# Mutations at the interface between a nanobody and a sigma-70 region 2 domain

The binder covers a helical surface on which a cluster of aspartate and glutamate side chains lies beside a patch of tyrosines and small nonpolar groups. This surface belongs to the target, an RNA polymerase sigma-70 region 2 domain-containing protein from Streptosporangiales. The binder is a nanobody that reaches it with three loops, CDR1, CDR2 and CDR3.

Target sequence: MSADMELCARLTAGDLDALADAYDEHGPHVYGVAAKITGSQQYAEEITQSVFVALWEQPLAYDPSLGSLRGWLVSRALHESALRSKVS

Starting nanobody: EVQLLESGGGEVQPGGSLRLSCAASGFAFSLYGMSWYRQAPGKQREWVSEIRQLGRTTYAESVKGRFTISRDNAKNTLYLQMSSLRAEDTAVYYCAKVRRPSRGTIELHWGQGTLVTVKP

In silico complex, binder last:
């Protein structure tokens, strides 16, 4: 079982330490992507939290056969960053 | 860059209370676990308490029921409420930024420390 699959199994079991571990592993990278696109530390924090809340609420929405957990998180962060960058 | 500045230390009598604060800057505070450590004279620095990113808390056995860790992400501040203080709680207390990678050892960034002295 991959590390990404093990983490998602822990999340499905309701393990809050699993979410904190995911933050430690991927949070700074997700934040960096959001900060670069939005130009806003506040938006980057909000986007990062939203992405990890999504993982917590539906860990099975991540499909390991389609790519890495980091890729899935970044893809969601890119989408949310673009939405905030288009608001005028 | 990363700066952690502890405050709130001082002298207190046994059974008294103190609230420590740690002002954080130079990093995205809400993305990290935070912890308190302490170092008594002549002893190694020891873990006291941790609060993770979503608020889960853990405590060293010696302080359970007497100390409460908390955080305010809007103010980038970590707190330690200490009550029922004892002589053995005398130490320099350190705030630490925590990262727990899946591989490798725990990563800690320390503050400067604040002195707590419990005296009769």
């Amino acid at each position: 079982m991959s590390a990404d699959m093990e983490l998602c199994a822990r999340l499905t079991a309701g393990d809050l330490d699993a979410l904190a571990d995911a933050y430690d592993e991927h949070g700074p990278h997700v934040y960096g992507v959001a900060a670069k696109i939005t130009g806003s530390q506040q938006y980057a924090e909000e986007i990062t939290q939203s992405v990890f809340v999504a993982l917590w609420e539906q860990p099975l929405a991540y499909d390991p056969s389609l790519g890495s957990l980091r890729g899935w998180l970044v893809s969601r962060a890119l989408h949310e960053s673009a939405l905030r960058s288009k608001v005028s | 860059e990363v700066q952690l500045l502890e405050s709130g230390g001082g002298e207190v009598q046994p059974g008294g209370s103190l609230r420590l604060s740690c002002a954080a800057s130079g990093f995205a505070f809400s993305l990290y676990g935070m912890s308190w450590y302490r170092q008594a004279p002549g002893k190694q620095r020891e873990w006291v308490s941790e609060i993770r990113q979503l608020g889960r808390t853990t405590y060293a056995e010696s302080v359970k029921g007497r100390f409460t860790i908390s955080r305010d992400n809007a103010k980038n501040t970590l707190y330690l409420q200490m009550s029922s203080l004892r002589a053995e709680d005398t130490a320099v207390y350190y705030c630490a930024k925590v990262r727990r990678p899946s591989r490798g050892t725990i990563e800690l960034h320390w503050g400067q420390g604040t002195l707590v002295t419990v005296k009769p």

Every structure, and every gain, loss or lack of change in binding, is a computational estimate rather than a measurement. Each round mutates the parent sequence, meaning the best design so far, and is compared with it. Residues are numbered sequentially along each chain, not by an antibody scheme, and all mutations are in the binder.

## 1. R52K and S102G

Arg52 in CDR2 forms salt bridges with target Asp17, Asp21 and Asp24 and rests against Ala20, while Ser102 in CDR3 hydrogen-bonds to target Glu25. With lysine and glycine in their places, the nanobody is predicted to bind worse. No reliable pose emerges. Lysine may span the aspartates less well than arginine's broad guanidinium group, but the loss of serine could also be responsible.

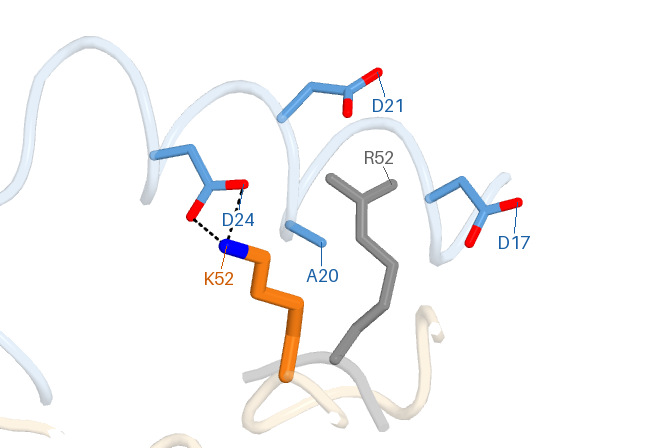
R52K is shown with the old side chain in gray, the new one in orange, and target Asp17, Ala20, Asp21 and Asp24 in blue. The close-ups each come from a single predicted structure, whose polar contacts are dashed; the discussion ignores those that don't recur across predictions.

## 2. R99G and S102E

Arg99 in CDR3 lies against target Asp24 and hydrogen-bonds to its backbone, and Ser102 bonds to the adjacent Glu25. The double mutant is predicted to bind far worse, and its placement is uncertain. Glycine removes a contacting side chain and glutamate brings negative charge toward an acidic surface, so either could contribute.

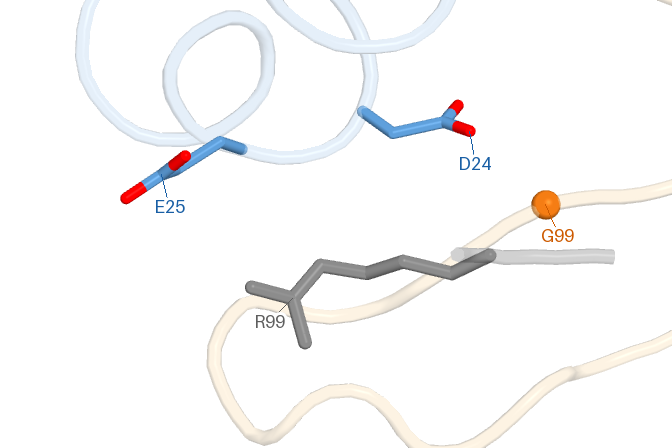
R99G is shown with target Asp24 and Glu25.

## 3. R99K

Lysine alone replaces Arg99, keeping a positive charge at the position that contacts target Asp24. This variant is predicted to bind worse. Its contacts cannot be assigned, but the result suggests that arginine's shape or hydrogen bonding matters beyond its charge.

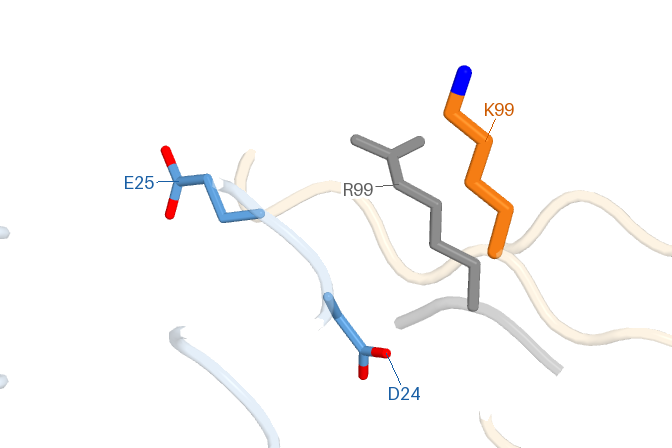
R99K appears beside target Asp24 and Glu25.

## 4. L31S and R52K

Binder Leu31 in CDR1 nestles against target Tyr23, Tyr31 and Thr48, and Arg52 bridges the target aspartates. Changing them to serine and lysine gives a design predicted to bind far worse, with no dependable pose. Small, polar serine probably forfeits hydrophobic packing, although its effect is not separated from that of R52K.

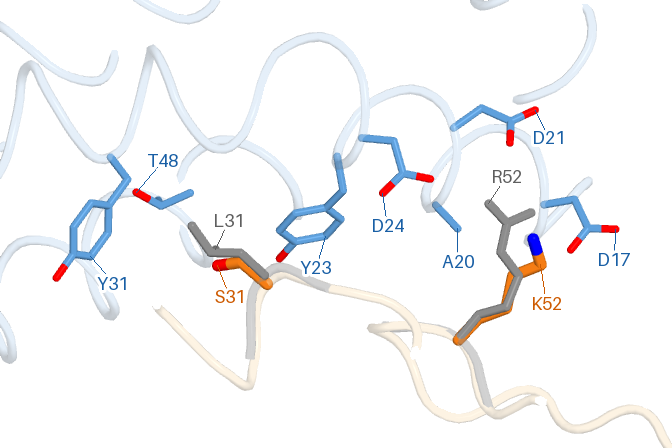
L31S and R52K are laid onto the parent pose, with target Asp17, Ala20, Asp21, Tyr23, Asp24, Tyr31 and Thr48.

## 5. R99L

Leucine offers a purely nonpolar side chain where Arg99 touches target Asp24 and bonds to its backbone. The mutant is predicted to bind worse, so the starting design remains the parent sequence. The pose is unresolved, but leucine's lack of a side-chain hydrogen-bond donor is a plausible cause.

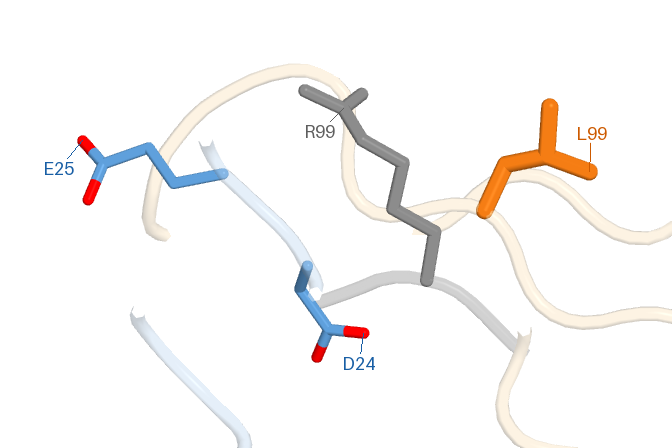
R99L is drawn with target Asp24 and Glu25.

## 6. S30T and R56K

Ser30 in CDR1 only grazes target Glu45, whereas Arg56 in CDR2 lies against target Asp17 and forms a salt bridge with it. With threonine and lysine, the nanobody is predicted to bind far better, and both mutations enter the parent sequence. Thr30 makes no persistent target contact, and Lys56 keeps both the packing and the salt bridge. These contacts do not explain the large gain, and neither mutation can be credited alone.

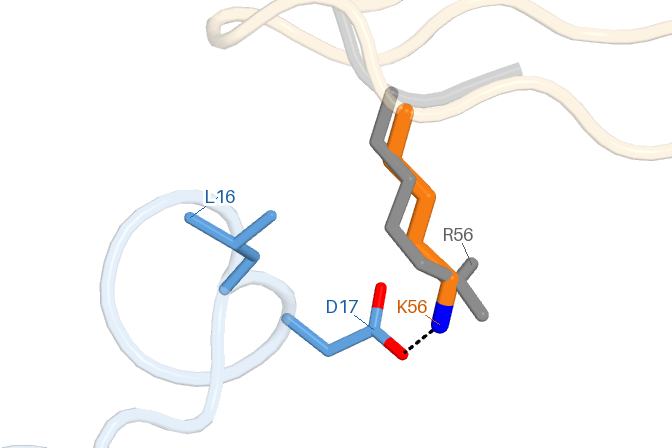
R56K is shown with target Leu16 and Asp17.

## 7. R52S and R99K

Serine replaces Arg52, the partner of target Asp17, Asp21 and Asp24, while lysine replaces Arg99 beside Asp24. The pair is predicted to bind far worse than the new parent sequence and yields no trustworthy pose. R99K is already unfavorable alone in round 3, and removing the charge at position 52 probably adds to the cost.

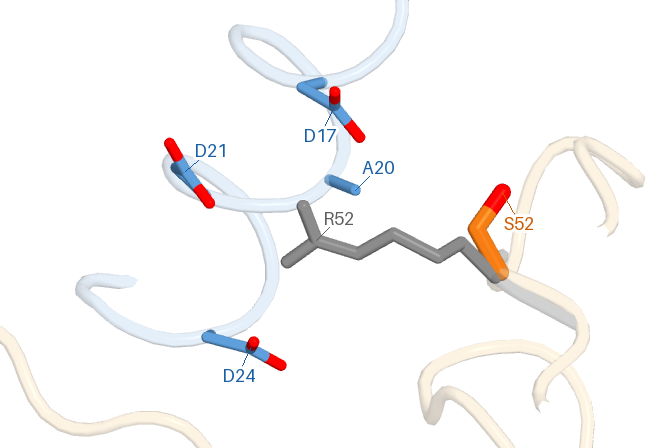
R52S is superimposed on the parent pose near target Asp17, Ala20, Asp21 and Asp24.

## 8. L54M

Leu54 in CDR2 touches target Leu19. Methionine here gives a design predicted to bind better, and it is carried forward. Met54 retains Leu19 and also reaches target Leu16, so its longer, more flexible side chain appears to cover more of this hydrophobic patch.

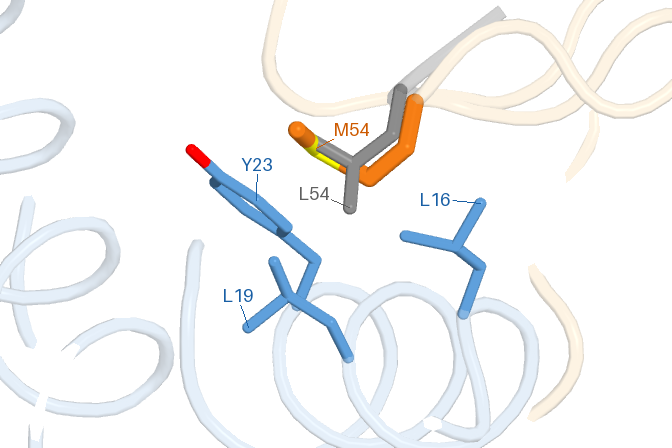
L54M appears with target Leu16, Leu19 and Tyr23.

## 9. Q53L

Gln53 in CDR2 sits against target Ala20 and Tyr23 and hydrogen-bonds to Asp24. The leucine variant is predicted to bind far worse and cannot be placed with confidence. Leucine has similar bulk but no amide, which suggests that the polar bond to Asp24 matters.

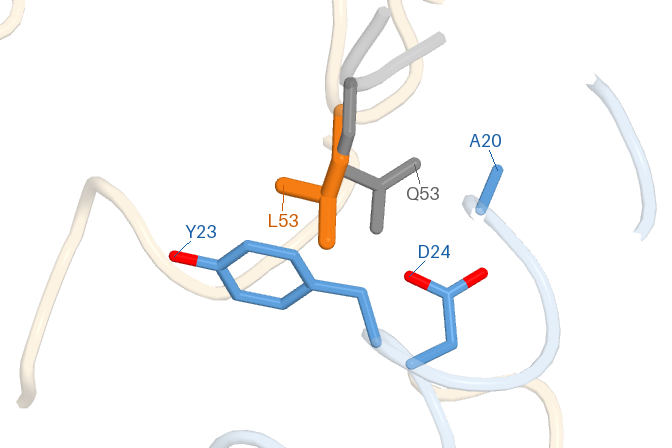
Q53L is shown with target Ala20, Tyr23 and Asp24.

## 10. A28I and Q53T

Ala28 in CDR1, which contacts target Tyr31 and Glu45, becomes isoleucine. Gln53, the partner of target Ala20, Tyr23 and Asp24, becomes threonine. The resulting nanobody is predicted to bind far worse, without a well-defined pose. Threonine may be too short to reach Asp24, or isoleucine too bulky for its site.

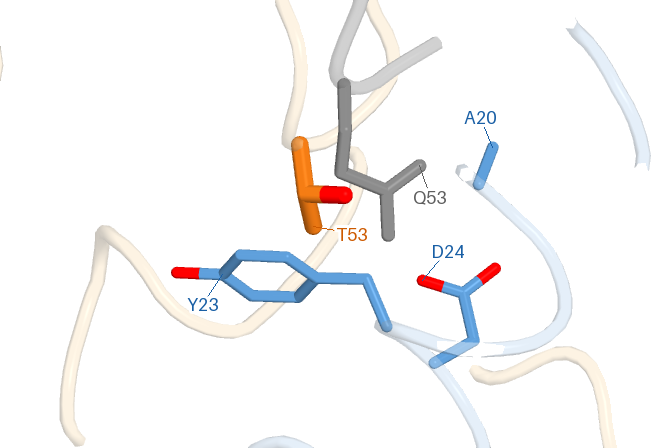
Q53T is drawn beside target Ala20, Tyr23 and Asp24.

## 11. A28S and S102D

Serine replaces Ala28 next to target Tyr31 and Glu45, and aspartate replaces Ser102, which bonds to target Glu25. This combination is predicted to bind far worse. The pose shifts, with Ser28 keeping only Tyr31 and Asp102 holding no stable contact. Binder Met54 also loses target Leu16, while target Asp24 loses its packing with binder Arg99 and its bond to the backbone of binder Arg100. Repulsion between Asp102 and Glu25 is a plausible trigger, though A28S may share the blame.

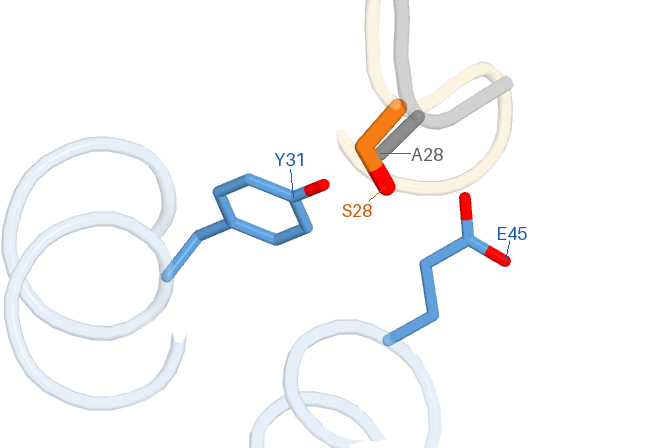
A28S is shown with target Tyr31 and Glu45.

## 12. L31V

Valine shortens binder Leu31, which meets target Tyr23, Tyr31 and Thr48. The variant is predicted to bind far worse. Val31 keeps target Tyr31 but trades Tyr23 and Thr48 for Gly27 and Pro28. Elsewhere, binder Tyr32 gains target Pro28, and binder Met54 exchanges target Leu16 for Tyr23. Binder Ala28 and Gln53 lose target Glu45 and Ala20, respectively. Valine seems to lack the reach for leucine's site, and the rearranged contacts apparently do not compensate.

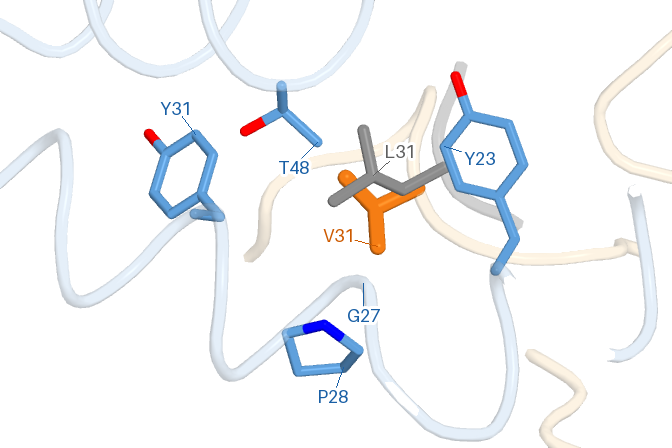
L31V appears among target Tyr23, Gly27, Pro28, Tyr31 and Thr48.

## 13. L31H

Histidine puts a ring where binder Leu31 contacts target Tyr23, Tyr31 and Thr48. This design, too, is predicted to bind far worse, and its pose is uncertain. A flat, polar imidazole is probably a poor match for a site that accommodates an aliphatic chain.

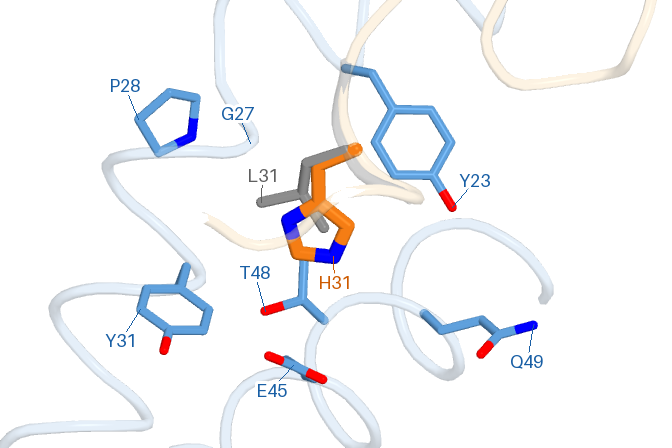
L31H is laid onto the parent pose, with target residues including Tyr23, Tyr31 and Thr48.

## 14. K56G

Glycine removes the Lys56 side chain, which lies against target Asp17 and pairs with its charge. Without it, the nanobody is predicted to bind far worse. No reliable pose is available, but glycine cannot form the salt bridge and may also loosen CDR2.

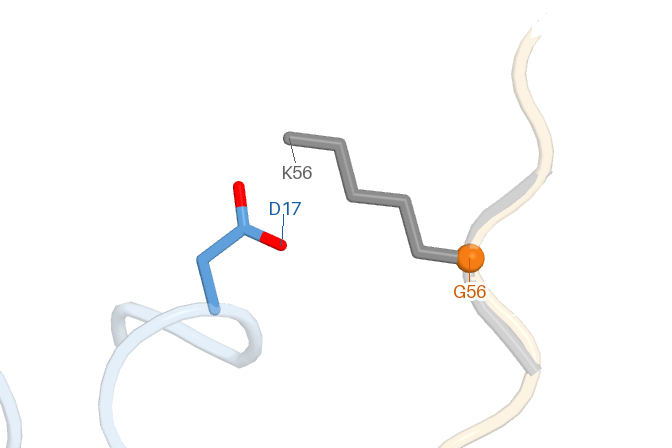
K56G is overlaid on the parent pose beside target Asp17.

## 15. R103D

Arg103 in CDR3 has no lasting contact with the target. Reversing its charge yields a design predicted to bind better, which becomes the parent sequence. Asp103 likewise holds no contact, although binder Tyr32 now touches target Pro28. The benefit may be indirect, perhaps through loop conformation, since contacts at position 103 do not account for it.

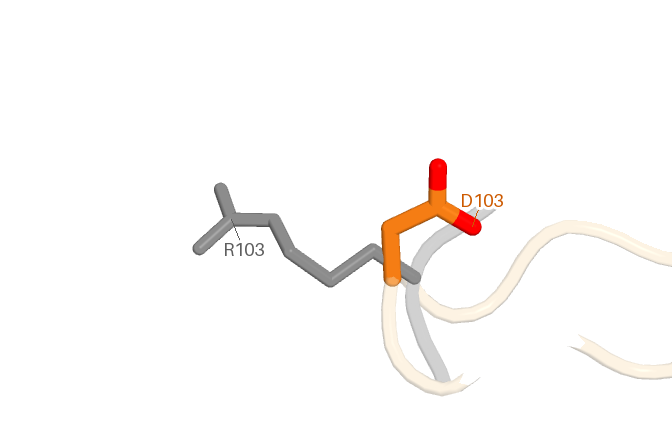
R103D is shown with no target residue near enough to be drawn.

## 16. R99A

In the current parent sequence, Arg99 bonds to the backbone of target Asp24 and rests against Asp24 and Pro28, close to the like charge of target Arg70. The alanine mutant is predicted to bind far worse. Ala99 makes no consistent contact and the pose moves, separating binder Ala28, Met54 and Arg100 from target Glu45, Leu16 and Asp24, respectively. Arginine's anchoring role appears to outweigh any repulsion from Arg70.

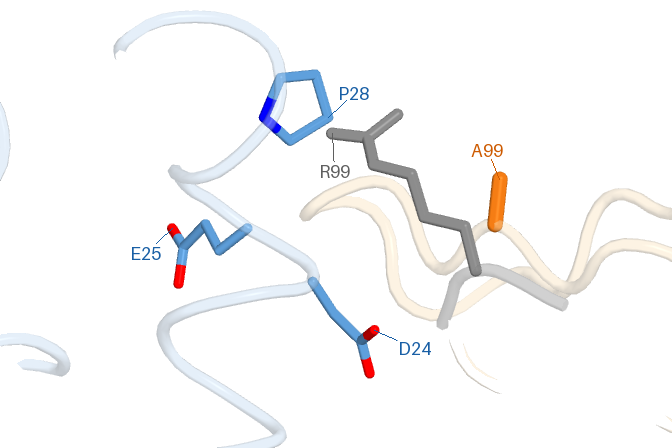
R99A is drawn with target Asp24, Glu25 and Pro28.

## 17. R99Y

Tyrosine supplies a large, neutral side chain where Arg99 contacts target Asp24 and Pro28. Again the nanobody is predicted to bind far worse. Tyr99 touches Asp24 but makes no hydrogen bond to it. The backbone bonds from binder Arg100 to target Asp24 and from binder Ser102 to target Glu25 disappear, as does the contact of binder Tyr32 with Pro28. Bulk alone seems insufficient to hold CDR3 in place.

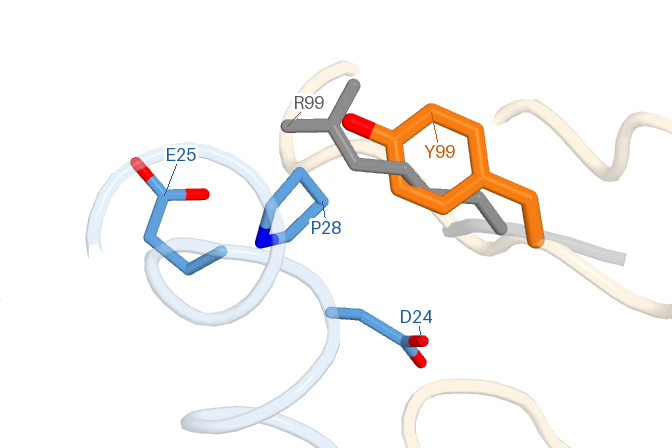
R99Y appears with target Asp24, Glu25 and Pro28.

## 18. K56E

Glutamate reverses the charge of Lys56, the salt-bridge partner of target Asp17. The mutant is predicted to bind far worse. Its pose shifts, and Glu56 has no stable target contact. Together with K56G, this points to a need for positive charge here, with repulsion from Asp17 as a possible added cost.

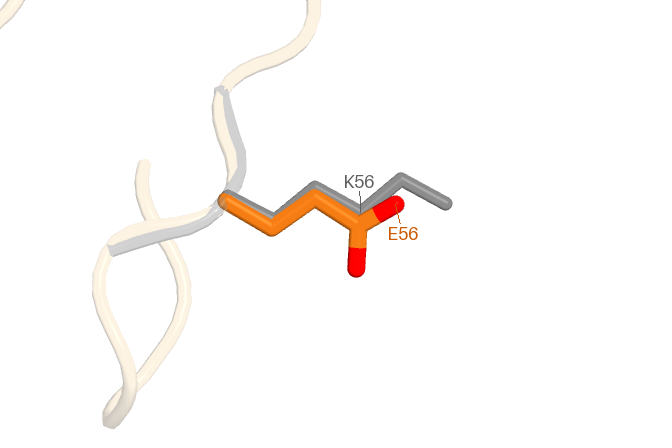
K56E is shown with the parent binder laid onto the new pose and no target residue close enough to draw.

## 19. R52G and R99K

Glycine replaces Arg52, which engages target Asp17, Ala20, Asp21 and Asp24, and lysine replaces Arg99 at target Asp24 and Pro28. The double mutant is predicted to bind far worse and has no clear pose. As in round 7, losing the salt bridges at position 52 probably compounds the effect of R99K.

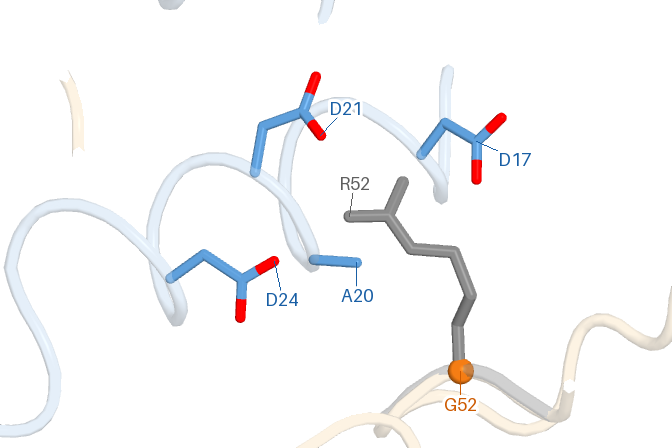
R52G is laid onto the parent pose with target Asp17, Ala20, Asp21 and Asp24.

## The best design and what the target favors

The best design is the parent sequence from round 15, which carries S30T, L54M, R56K and R103D. It is predicted to bind far better than the start, and its interface is modelled with confidence.

Final nanobody: EVQLLESGGGEVQPGGSLRLSCAASGFAFTLYGMSWYRQAPGKQREWVSEIRQMGKTTYAESVKGRFTISRDNAKNTLYLQMSSLRAEDTAVYYCAKVRRPSDGTIELHWGQGTLVTVKP

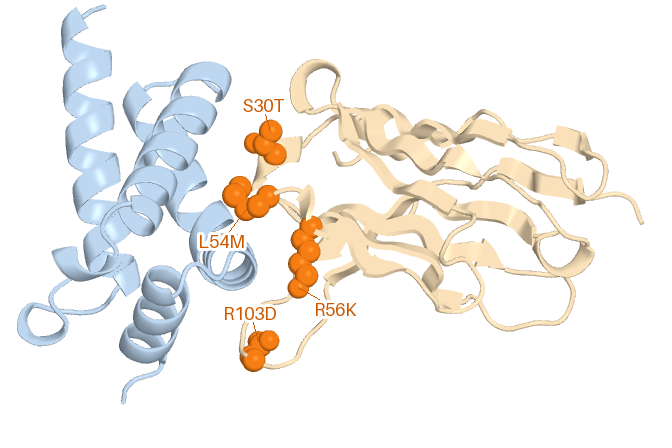
The final complex shows the target in pale blue and the binder in pale orange, with side chains that differ from the start as orange spheres.

The predictions favor positive charges and hydrogen-bond donors facing the target's acidic cluster. Binder position 56 suits a basic residue opposite target Asp17, and binder Gln53 supplies an amide for target Asp24. At binder position 99, arginine outperforms lysine, leucine, alanine and tyrosine, probably in part by supporting the backbone bonds of nearby Arg100 and Ser102. Binder Arg52, which spans the aspartates, and Ser102, which bonds to target Glu25, also appear worth keeping, although each is changed only alongside another mutation.

On the nonpolar surface, the predictions favor a close fit. Binder Leu31 suits target Tyr23, Tyr31 and Thr48, and binder Met54 reaches both target Leu16 and Leu19. Alanine suits binder position 28, though that evidence also comes from paired mutations.

The predictions disfavor shorter or polar side chains at binder position 31, loss of the amide at 53, removal or reversal of the charge at 56, and replacement of Arg99. The effect of negative charge depends on where it sits: it is unfavorable opposite target Asp17 and suspect opposite target Glu25, but preferred to arginine at binder position 103, which makes no steady contact with the target.